# Editing a nanobody against a Streptomycetaceae alpha/beta hydrolase

The target is an alpha/beta hydrolase from Streptomycetaceae, possibly a single domain of it.

Target sequence: MTASALHYEHPWIGRDVEDTATGRRGTLRAIAPDGDRPRPVAWLLPSGGGKEWTTDPEVLADPAPVT

Starting nanobody, numbered sequentially along the chain: QVQLVESGGGLVQAGGSLRLSCAVSGRLSSSYATGWFRQAPGKEREFVATISRRGGIILYADSVKGRFTISRDTAKNMVFLQMNSLKIEDTALYYCAVIEWRGYYSDNPLGEPDYWGQGTQVTVSS

Here is the predicted structure of the unmutated complex.
């Protein structure tokens, strides 16, 4: 089994969520590896603009309702 | 002492559905995944799907993507595999397994699970 045969999913991709490690909210763009980290991370986009950040997918909470 | 009890296997016609359950008990680290592997006669055991303790990391093998859905019920400490659009090649002994994430091996989906259930047979007929 190769890495190309695996498929990461998350039910909150595209939704505004809380990153409970920082208390910030953002849109969950993806669950994907970061080449320097040992496991996949959550990639979050801030609603007011600015740089994307990463956090542990396990600490995501409080997804906003779908529009 | 982690115990894994599978249920839900059986005989089903191609195109049909089954739902497998795994009850997980015992002490686990704070970082682990629970999932399913399967082994068909004469073949090596292969990865099917995993879900992390809090559900933040969900992985599927390409061969089951879009047909199988893994989920968990945290209150009951159970993990489920909903298998839809079953094919004859899905016939296998399905094992519940736990992978404790420790160091280099915890983030590698090709790593060996730390605990295995006894397996539940799924047989898909035409």
């Amino acid at each position: 089994m190769t890495a190309s045969a695996l498929h990461y999913e998350h039910p909150w991709i595209g939704r505004d969520v809380e990153d409970t490690a920082t208390g910030r909210r953002g849109t969950l763009r993806a669950i994907a590896p970061d080449g320097d980290r040992p496991r996949p991370v959550a990639w979050l986009l801030p609603s007011g603009g600015g740089k994307e950040w990463t956090t542990d997918p396990e600490v995501l909470a409080d997804p906003a309702p779908v529009t | 002492q982690v115990q894994l009890v599978e249920s839900g296997g059986g005989l089903v016609q191609a195109g049909g559905s089954l739902r497998l359950s795994c009850a997980v008990s015992g002490r686990l680290s704070s970082s682990y995944a629970t999932g399913w592997f399967r082994q068909a006669p004469g073949k090596e055991r292969e990865f099917v799907a995993t879900i992390s303790r809090r559900g933040g990391i969900i992985l599927y093998a390409d061969s089951v993507k879009g047909r199988f859905t893994i989920s968990r019920d945290t209150a009951k400490n159970m993990v489920f595999l909903q298998m839809n659009s079953l094919k004859i090649e899905d016939t296998a002994l399905y094992y519940c397994a736990v992978i404790e994430w420790r160091g280099y091996y915890s983030d590698n989906p090709l790593g060996e699970p730390d605990y295995w259930g006894q397996g539940t047979q799924v047989t898909v007929s035409s």

Every structure and binding outcome here is predicted by computation, and none is measured.

## Round 1: serine 52 to glycine, isoleucine 57 to leucine

With these two edits in the binder's CDR2 loop, computed binding goes down. Neither the starting nanobody nor this variant docks reliably, so contacts cannot explain the drop. The starting sequence remains the baseline.

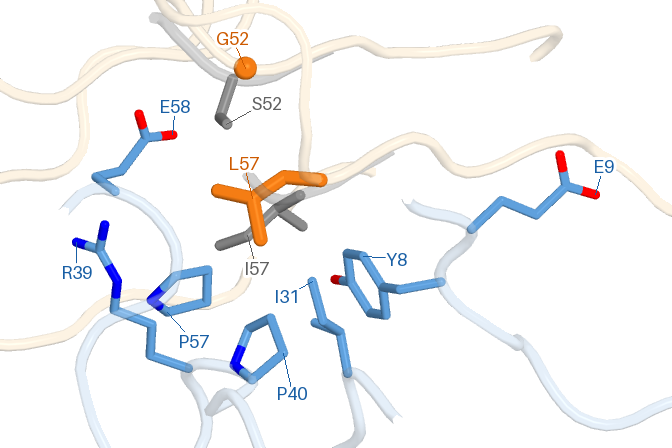
Serine 52 to glycine and isoleucine 57 to leucine near target Ile31, Pro40, Pro57 and Glu58, with old side chains gray, new ones orange and target residues blue. In every panel, a dashed line is a polar contact in that particular model; the text follows the consensus of the predictions, so the two can differ.

## Round 2: serine 52 to glycine

On its own, this edit also sends computed binding down. Glycine removes a hydroxyl and loosens the backbone, but without a trustworthy pose, either explanation is a guess. Ser52 stays.

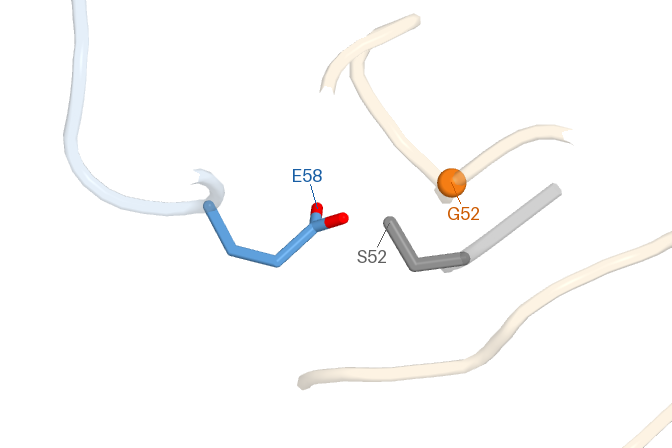
Serine 52 to glycine, with target Glu58.

## Round 3: arginine 53 to histidine, isoleucine 58 to proline, leucine 59 to methionine, leucine 110 to lysine

Computed binding goes down for these edits in CDR2 and CDR3, and they are discarded. Proline cannot donate a backbone hydrogen bond, a possible handicap, but the docking is still too uncertain to blame any one edit.

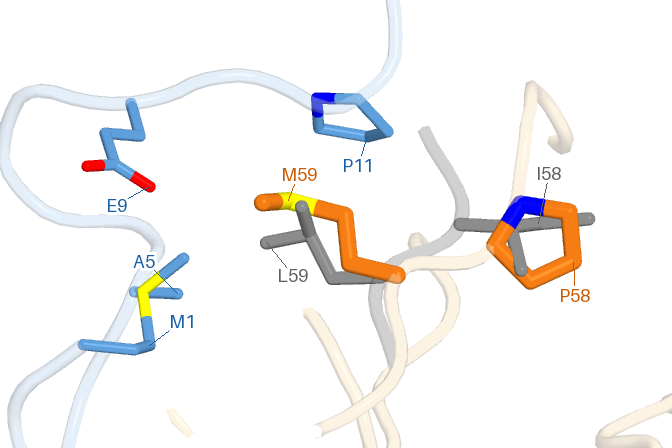
Isoleucine 58 to proline and leucine 59 to methionine near target Met1, Ala5, Glu9 and Pro11, with the old binder laid onto the new pose.

## Round 4: glutamate 112 to leucine

Replacing this CDR3 acid with a hydrophobic residue takes computed binding down. There is no dependable pose to interpret, and the baseline is unchanged.

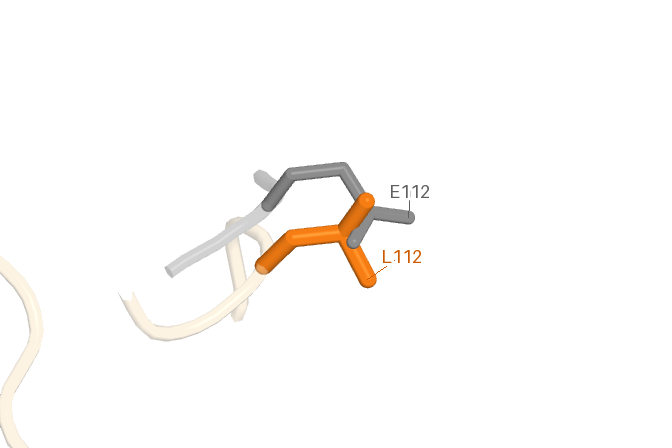
Glutamate 112 to leucine, with no target residue close enough to draw.

## Round 5: glycine 56 to leucine, isoleucine 57 to leucine, leucine 59 to valine

Computed binding goes up, and these CDR2 edits enter the baseline. A credible pose now appears. Binder Leu56 lies against target His10, Pro11, Trp12 and Glu58, and hydrogen-bonds through its backbone to target His10. Binder Leu57 meets target Pro40, while binder Val59 rests on target Leu6 and Tyr8.

These surfaces are rich in rings and nonpolar atoms, which plausibly suits aliphatic side chains. Leu56 in particular offers bulk that glycine lacks, though the three edits share the credit.

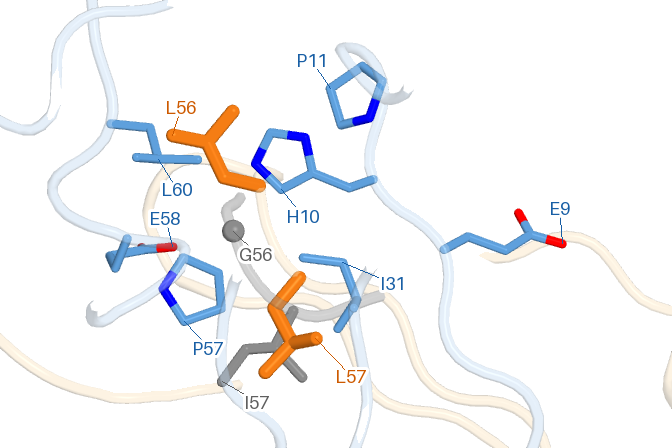
Glycine 56 to leucine and isoleucine 57 to leucine, near target His10, Pro11, Ile31 and Pro57.

## Round 6: tyrosine 32 to aspartate, isoleucine 58 to histidine

This pair pushes computed binding up and is kept. Binder position 32, in CDR1, has no lasting target contact before or after. In CDR2, His58 retains the backbone-to-backbone hydrogen bond that Ile58 makes with target Glu9, but gives up the packing there.

Nearby, binder Leu57 trades target Pro40 for Ile31, and binder Arg53 loses a backbone hydrogen bond to target Glu58. These shifts offer no clear reason for the gain.

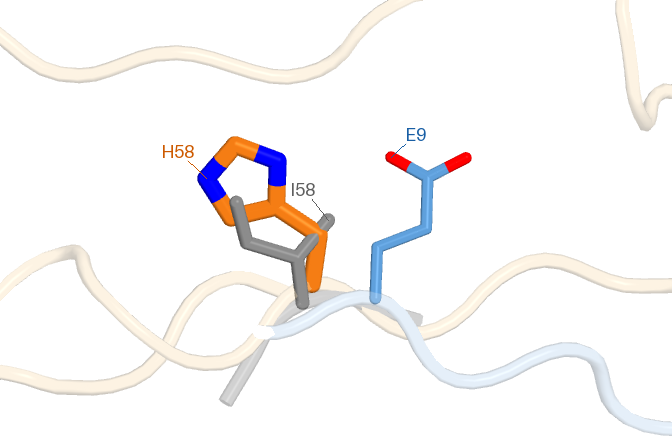
Isoleucine 58 to histidine, beside target Glu9.

## Round 7: leucine 56 to glycine, leucine 57 to isoleucine, histidine 58 to isoleucine, valine 59 to leucine

Computed binding goes down sharply, so the baseline stands. The edits restore the original CDR2, and the pose becomes unreliable again. Gone is the well-defined fit against target Leu6, Tyr8, Glu9 to Trp12, Ile31 and Pro57. Binder Asp32 is still present, so it evidently cannot support the predicted complex without the edited CDR2.

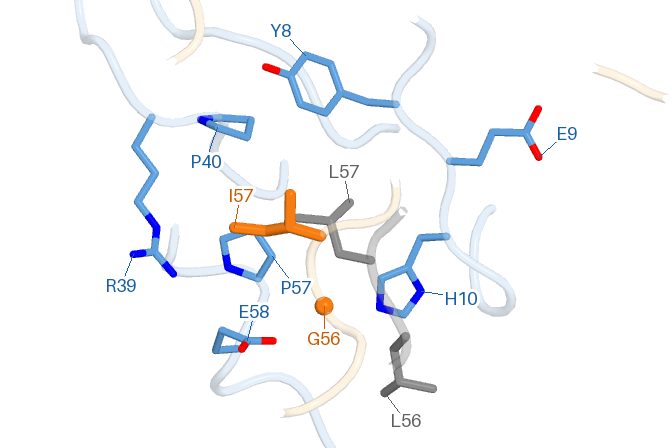
Leucine 56 to glycine and leucine 57 to isoleucine, near target Tyr8, His10, Pro40 and Pro57.

## Round 8: serine 52 to aspartate, leucine 56 to isoleucine, leucine 57 to tyrosine, glycine 103 to histidine

Here computed binding goes down a long way, and none of the edits survives. The variant has no reliable placement.

In the baseline, binder Ser52 hydrogen-bonds to target Glu58, which an aspartate could repel. Isoleucine changes the branching at binder position 56, and tyrosine may crowd target Ile31 and Pro57. In CDR3, histidine might disturb the backbone hydrogen bond from binder Gly103 to target Arg39. Any of these could contribute.

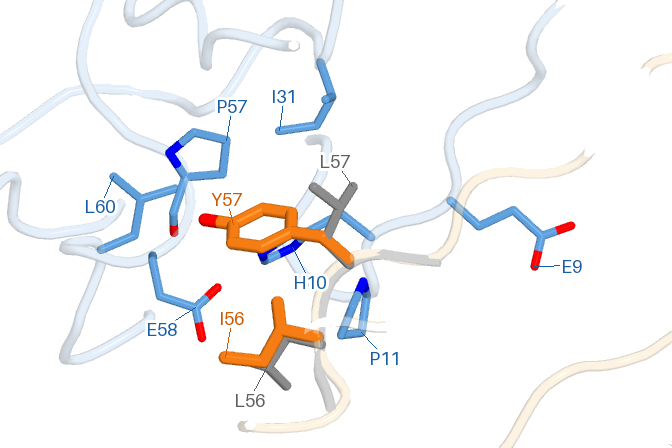
Leucine 56 to isoleucine and leucine 57 to tyrosine near target His10, Pro11, Ile31 and Pro57, with the variant laid onto the earlier pose.

## Round 9: glutamate 100 to asparagine, arginine 102 to aspartate, tyrosine 105 to glutamate, glutamate 112 to leucine

These CDR3 edits bring computed binding up and carry forward. Binder Arg102 has no persistent target contact, whereas Asp102 forms a salt bridge with target Arg39, despite also sitting near the like-charged target Asp56. Binder Leu57 regains target Pro40.

The other edited positions stay out of regular contact. Removing a positive charge near a target arginine makes chemical sense, but its effect is not isolated.

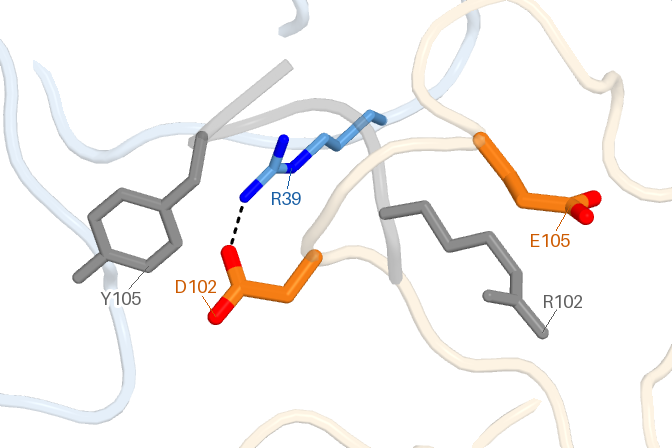
Arginine 102 to aspartate and tyrosine 105 to glutamate, with target Arg39.

## Round 10: glycine 103 to serine, proline 109 to isoleucine

Up goes computed binding, and both CDR3 edits join the baseline. Neither old residue holds a steady target contact at this stage, and neither does Ser103. Binder Ile109 just grazes target Leu6 and Pro38. Replacing proline also frees a backbone NH and may reshape the loop, but such light contact hardly explains the gain.

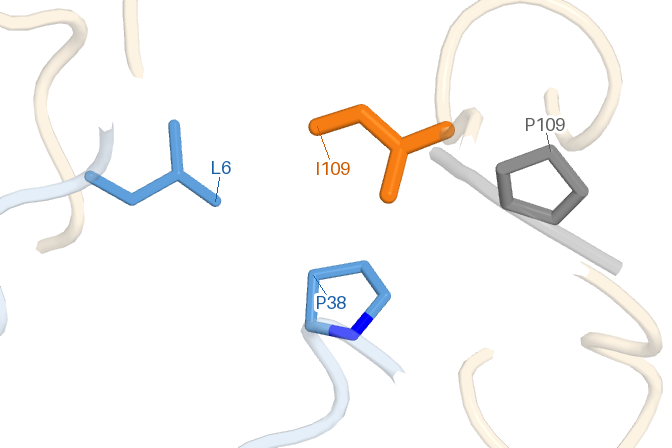
Proline 109 to isoleucine, near target Leu6 and Pro38.

## Round 11: serine 31 to threonine

This CDR1 edit leaves computed binding about level. Threonine brushes target Asp56, where serine makes no regular contact, and binder Ile109 picks up target Met1. The extra methyl group seems too peripheral to matter, and Ser31 stays.

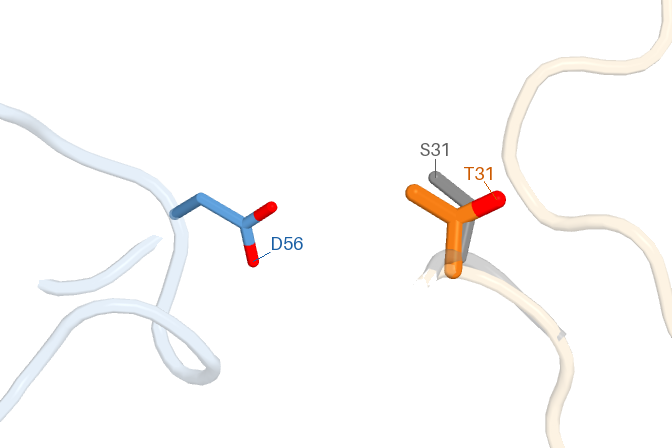
Serine 31 to threonine, near target Asp56.

## Round 12: histidine 58 to phenylalanine, valine 59 to asparagine

Computed binding goes down steeply with this CDR2 pair, which is dropped. The pose can no longer be trusted. Binder Val59 normally covers target Leu6 and Tyr8, a nonpolar patch that probably suits asparagine poorly. Phenylalanine could in principle keep the backbone bond between binder position 58 and target Glu9, but it is not tested separately.

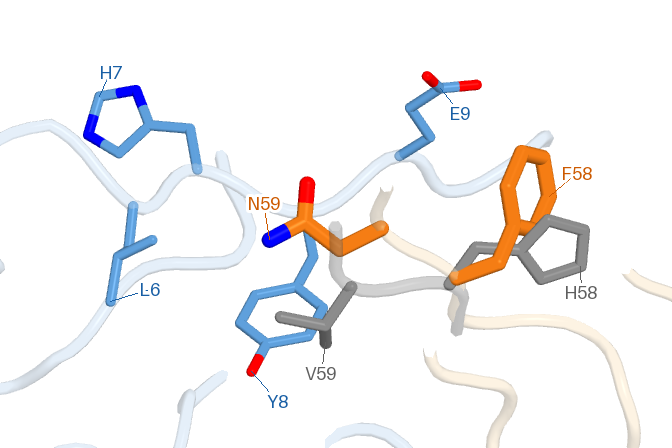
Histidine 58 to phenylalanine and valine 59 to asparagine, along target Leu6, His7, Tyr8 and Glu9.

## Round 13: aspartate 102 to asparagine, aspartate 107 to asparagine

Neutralizing these CDR3 acids leaves computed binding essentially unchanged, and the baseline keeps both aspartates. At binder position 102, the salt bridge to target Arg39 fades to a faint touch. Position 107 goes from skimming target Met1, Thr2, Arg37 and Pro38 to skimming only Pro38, while binder Ala61 gains target Met1. The salt bridge looks dispensable, unless the other changes compensate.

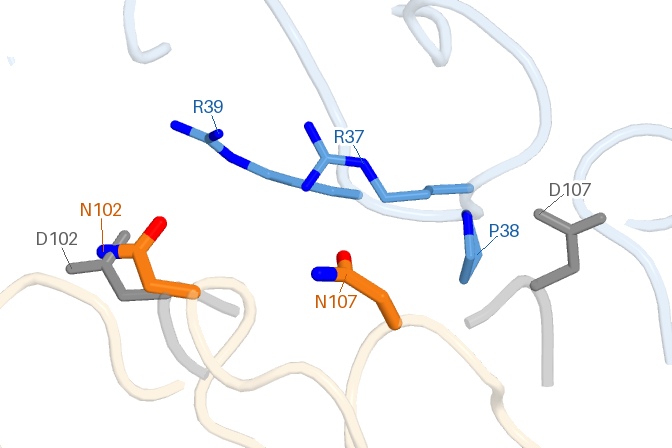
Aspartates 102 and 107 to asparagine near target Arg37, Pro38 and Arg39, with the old binder laid onto the new pose.

## Round 14: leucine 110 to glutamate

With this single CDR3 edit, computed binding goes up, and the variant becomes the baseline. Binder Leu110 has no consistent partner, but Glu110 sits against target Met1 and hydrogen-bonds to its backbone.

Its binder neighbours follow: Asn108 bonds to the same target backbone, Ile109 pairs with it backbone to backbone, and framework Ala61 contacts the methionine. A carboxylate can accept hydrogen bonds that leucine cannot, and here it seems to help secure the target's N-terminus.

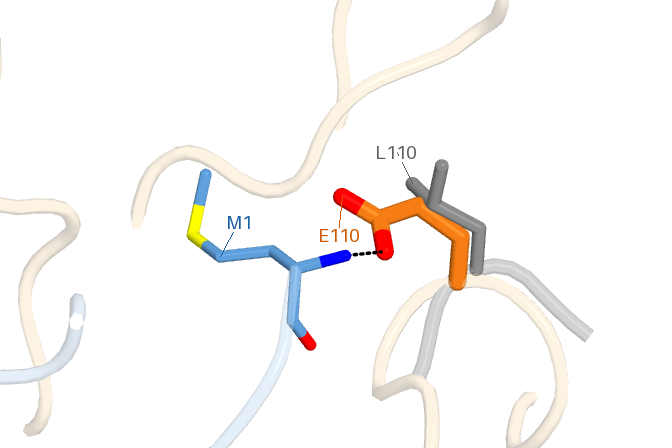
Leucine 110 to glutamate, beside target Met1.

## Round 15: aspartate 102 to tryptophan, aspartate 107 to threonine

Computed binding holds roughly steady, so these edits are not adopted. Binder Trp102 replaces the salt bridge with packing against target Arg39, a common arrangement for an aromatic ring and an arginine. Binder Thr107 keeps the same glancing contacts with target Met1, Thr2 and Asp36 to Pro38. Both positions again look tolerant.

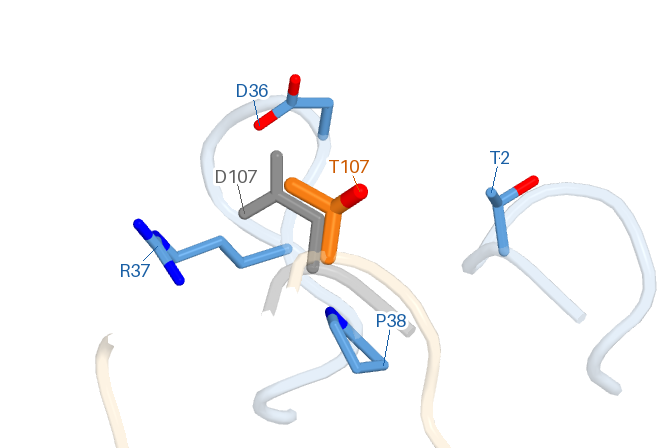
Aspartate 107 to threonine, near target Thr2, Asp36, Arg37 and Pro38.

## Round 16: serine 30 to histidine, serine 52 to valine, leucine 57 to glycine, isoleucine 109 to leucine

Across these edits to all three CDRs, computed binding goes down heavily. The docking turns uncertain, and the baseline stays.

Valine lacks the hydroxyl that links binder Ser52 to target Glu58, and glycine removes the binder side chain nestled among target Ile31, Pro40 and Pro57. Those are the likeliest costs. Still, binder Ile109 touches target Met1 and Pro38, and binder Ser30 grazes target Glu58, so their replacements may matter too.

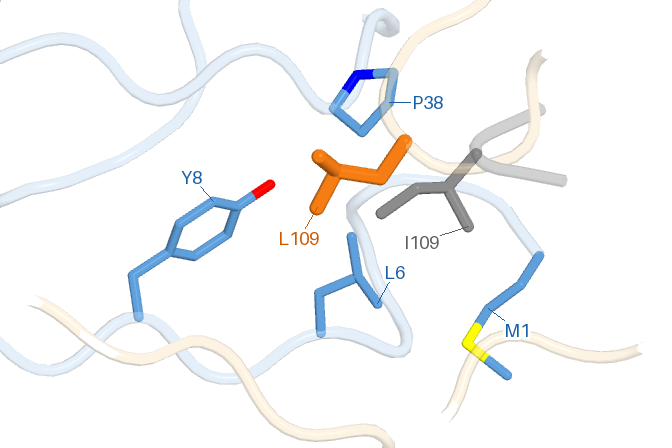
Isoleucine 109 to leucine near target Met1, Leu6, Tyr8 and Pro38, with the variant laid onto the earlier pose.

## Round 17: tyrosine 104 to phenylalanine, aspartate 107 to glutamate

Computed binding barely moves, and neither CDR3 edit is retained. Like tyrosine, binder Phe104 leans on target Arg37, and it adds a backbone hydrogen bond there, suggesting that the hydroxyl is unnecessary. The longer binder Glu107 reaches target Asp36, gaining contact but bringing like charges together. Small gains and losses may cancel.

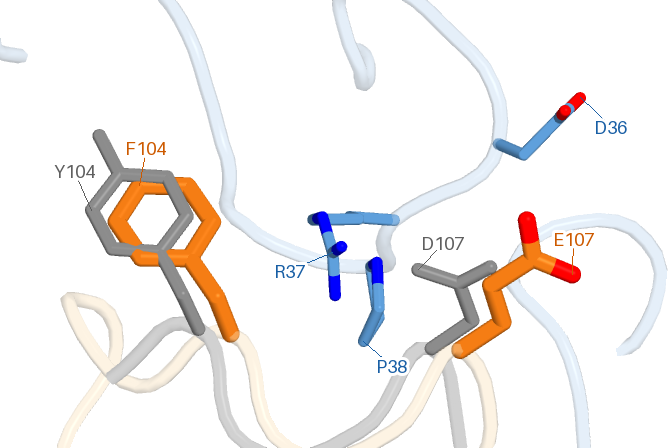
Tyrosine 104 to phenylalanine and aspartate 107 to glutamate, near target Asp36, Arg37 and Pro38.

## Round 18: leucine 56 to phenylalanine, tyrosine 104 to glutamate, glutamate 110 to valine, leucine 112 to isoleucine

This combination drives computed binding far down and is set aside. Binder Phe56 still covers target His10, Pro11 and Trp12, so the damage appears to lie mostly in CDR3. There, Glu104 loses target Arg37, Val110 loses target Met1, and Ile112 loses a slight touch on target Pro38.

Binder Leu57, Ala61 and Trp101 also let go of target Pro40, Met1 and Pro38, respectively. A new contact between binder Ile109 and target Arg39 does not make up for this.

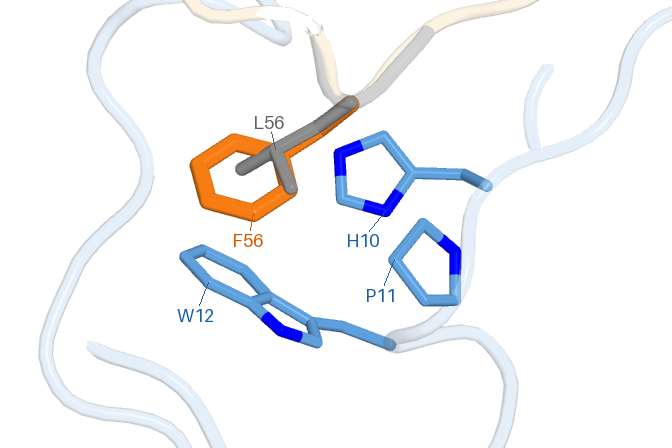
Leucine 56 to phenylalanine, against target His10, Pro11 and Trp12.

## Round 19: tyrosine 104 to aspartate, asparagine 108 to leucine

Computed binding goes down by a wide margin, leaving the baseline in place. Binder Asp104 scarcely reaches target Arg37, so an opposite charge again seems a poor substitute for a ring. Binder Leu108 loses the hydrogen bond to target Met1 and only skims target Pro38 and Pro40.

Binder Ile109 gives up its backbone pairing with target Met1 and meets target Thr2 and Leu6. Binder Lys65 and Trp101 lose target His7 and Pro38, respectively. Either edit could drive this rearrangement.

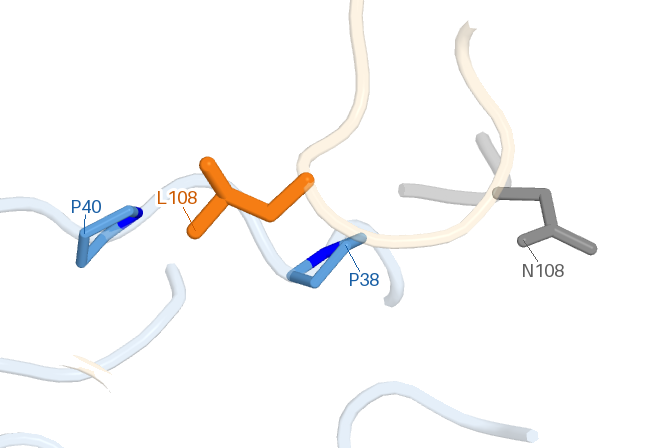
Asparagine 108 to leucine near target Pro38 and Pro40, with the old binder laid onto the new pose.

## The best design and what this target wants

The round 14 design is the overall best, with computed binding far above the start and a confidently predicted interface. It carries the edits from rounds 5, 6, 9, 10 and 14.

Final sequence: QVQLVESGGGLVQAGGSLRLSCAVSGRLSSSDATGWFRQAPGKEREFVATISRRGLLHVYADSVKGRFTISRDTAKNMVFLQMNSLKIEDTALYYCAVINWDSYESDNIEGLPDYWGQGTQVTVSS

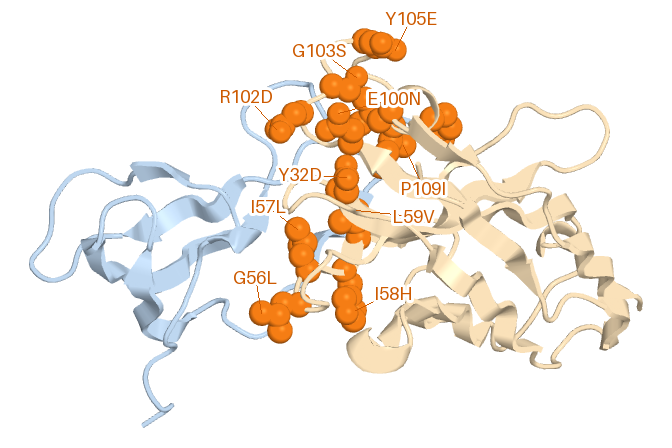
The whole final complex, with the target pale blue, the binder pale orange and side chains that differ from the start as orange spheres.

The predictions favor a binder that pairs with the target's edge from Ala5 to Glu9. Binder His58, Tyr60 and Asp62 supply the backbone hydrogen bonds, with framework Lys65 bonding to target His7. Around them, nonpolar side chains are preferred: binder Leu56 on target His10 to Trp12, Leu57 among target Ile31, Pro40 and Pro57, and Val59 on target Leu6 and Tyr8. Target Glu58 takes hydrogen bonds from binder Ser52, Arg53 and Arg54.

In CDR3, the models favor binder Trp101 across target Pro38 to Pro40 and an aromatic residue at 104 against target Arg37. Binder Asn108, Ile109 and Glu110 hold target Met1, helped by framework Phe47 and Ala61. Glu110 is the only gain traced to a single edit. Binder positions 31, 102 and 107 appear flexible in what they accept.

The predictions argue against replacing binder Ser52, glycine at 56 or 57, a polar residue at 59, an acid at 104, and nonpolar residues at 108 or 110. Most of those warnings come from combined edits, so they are less certain for any single position.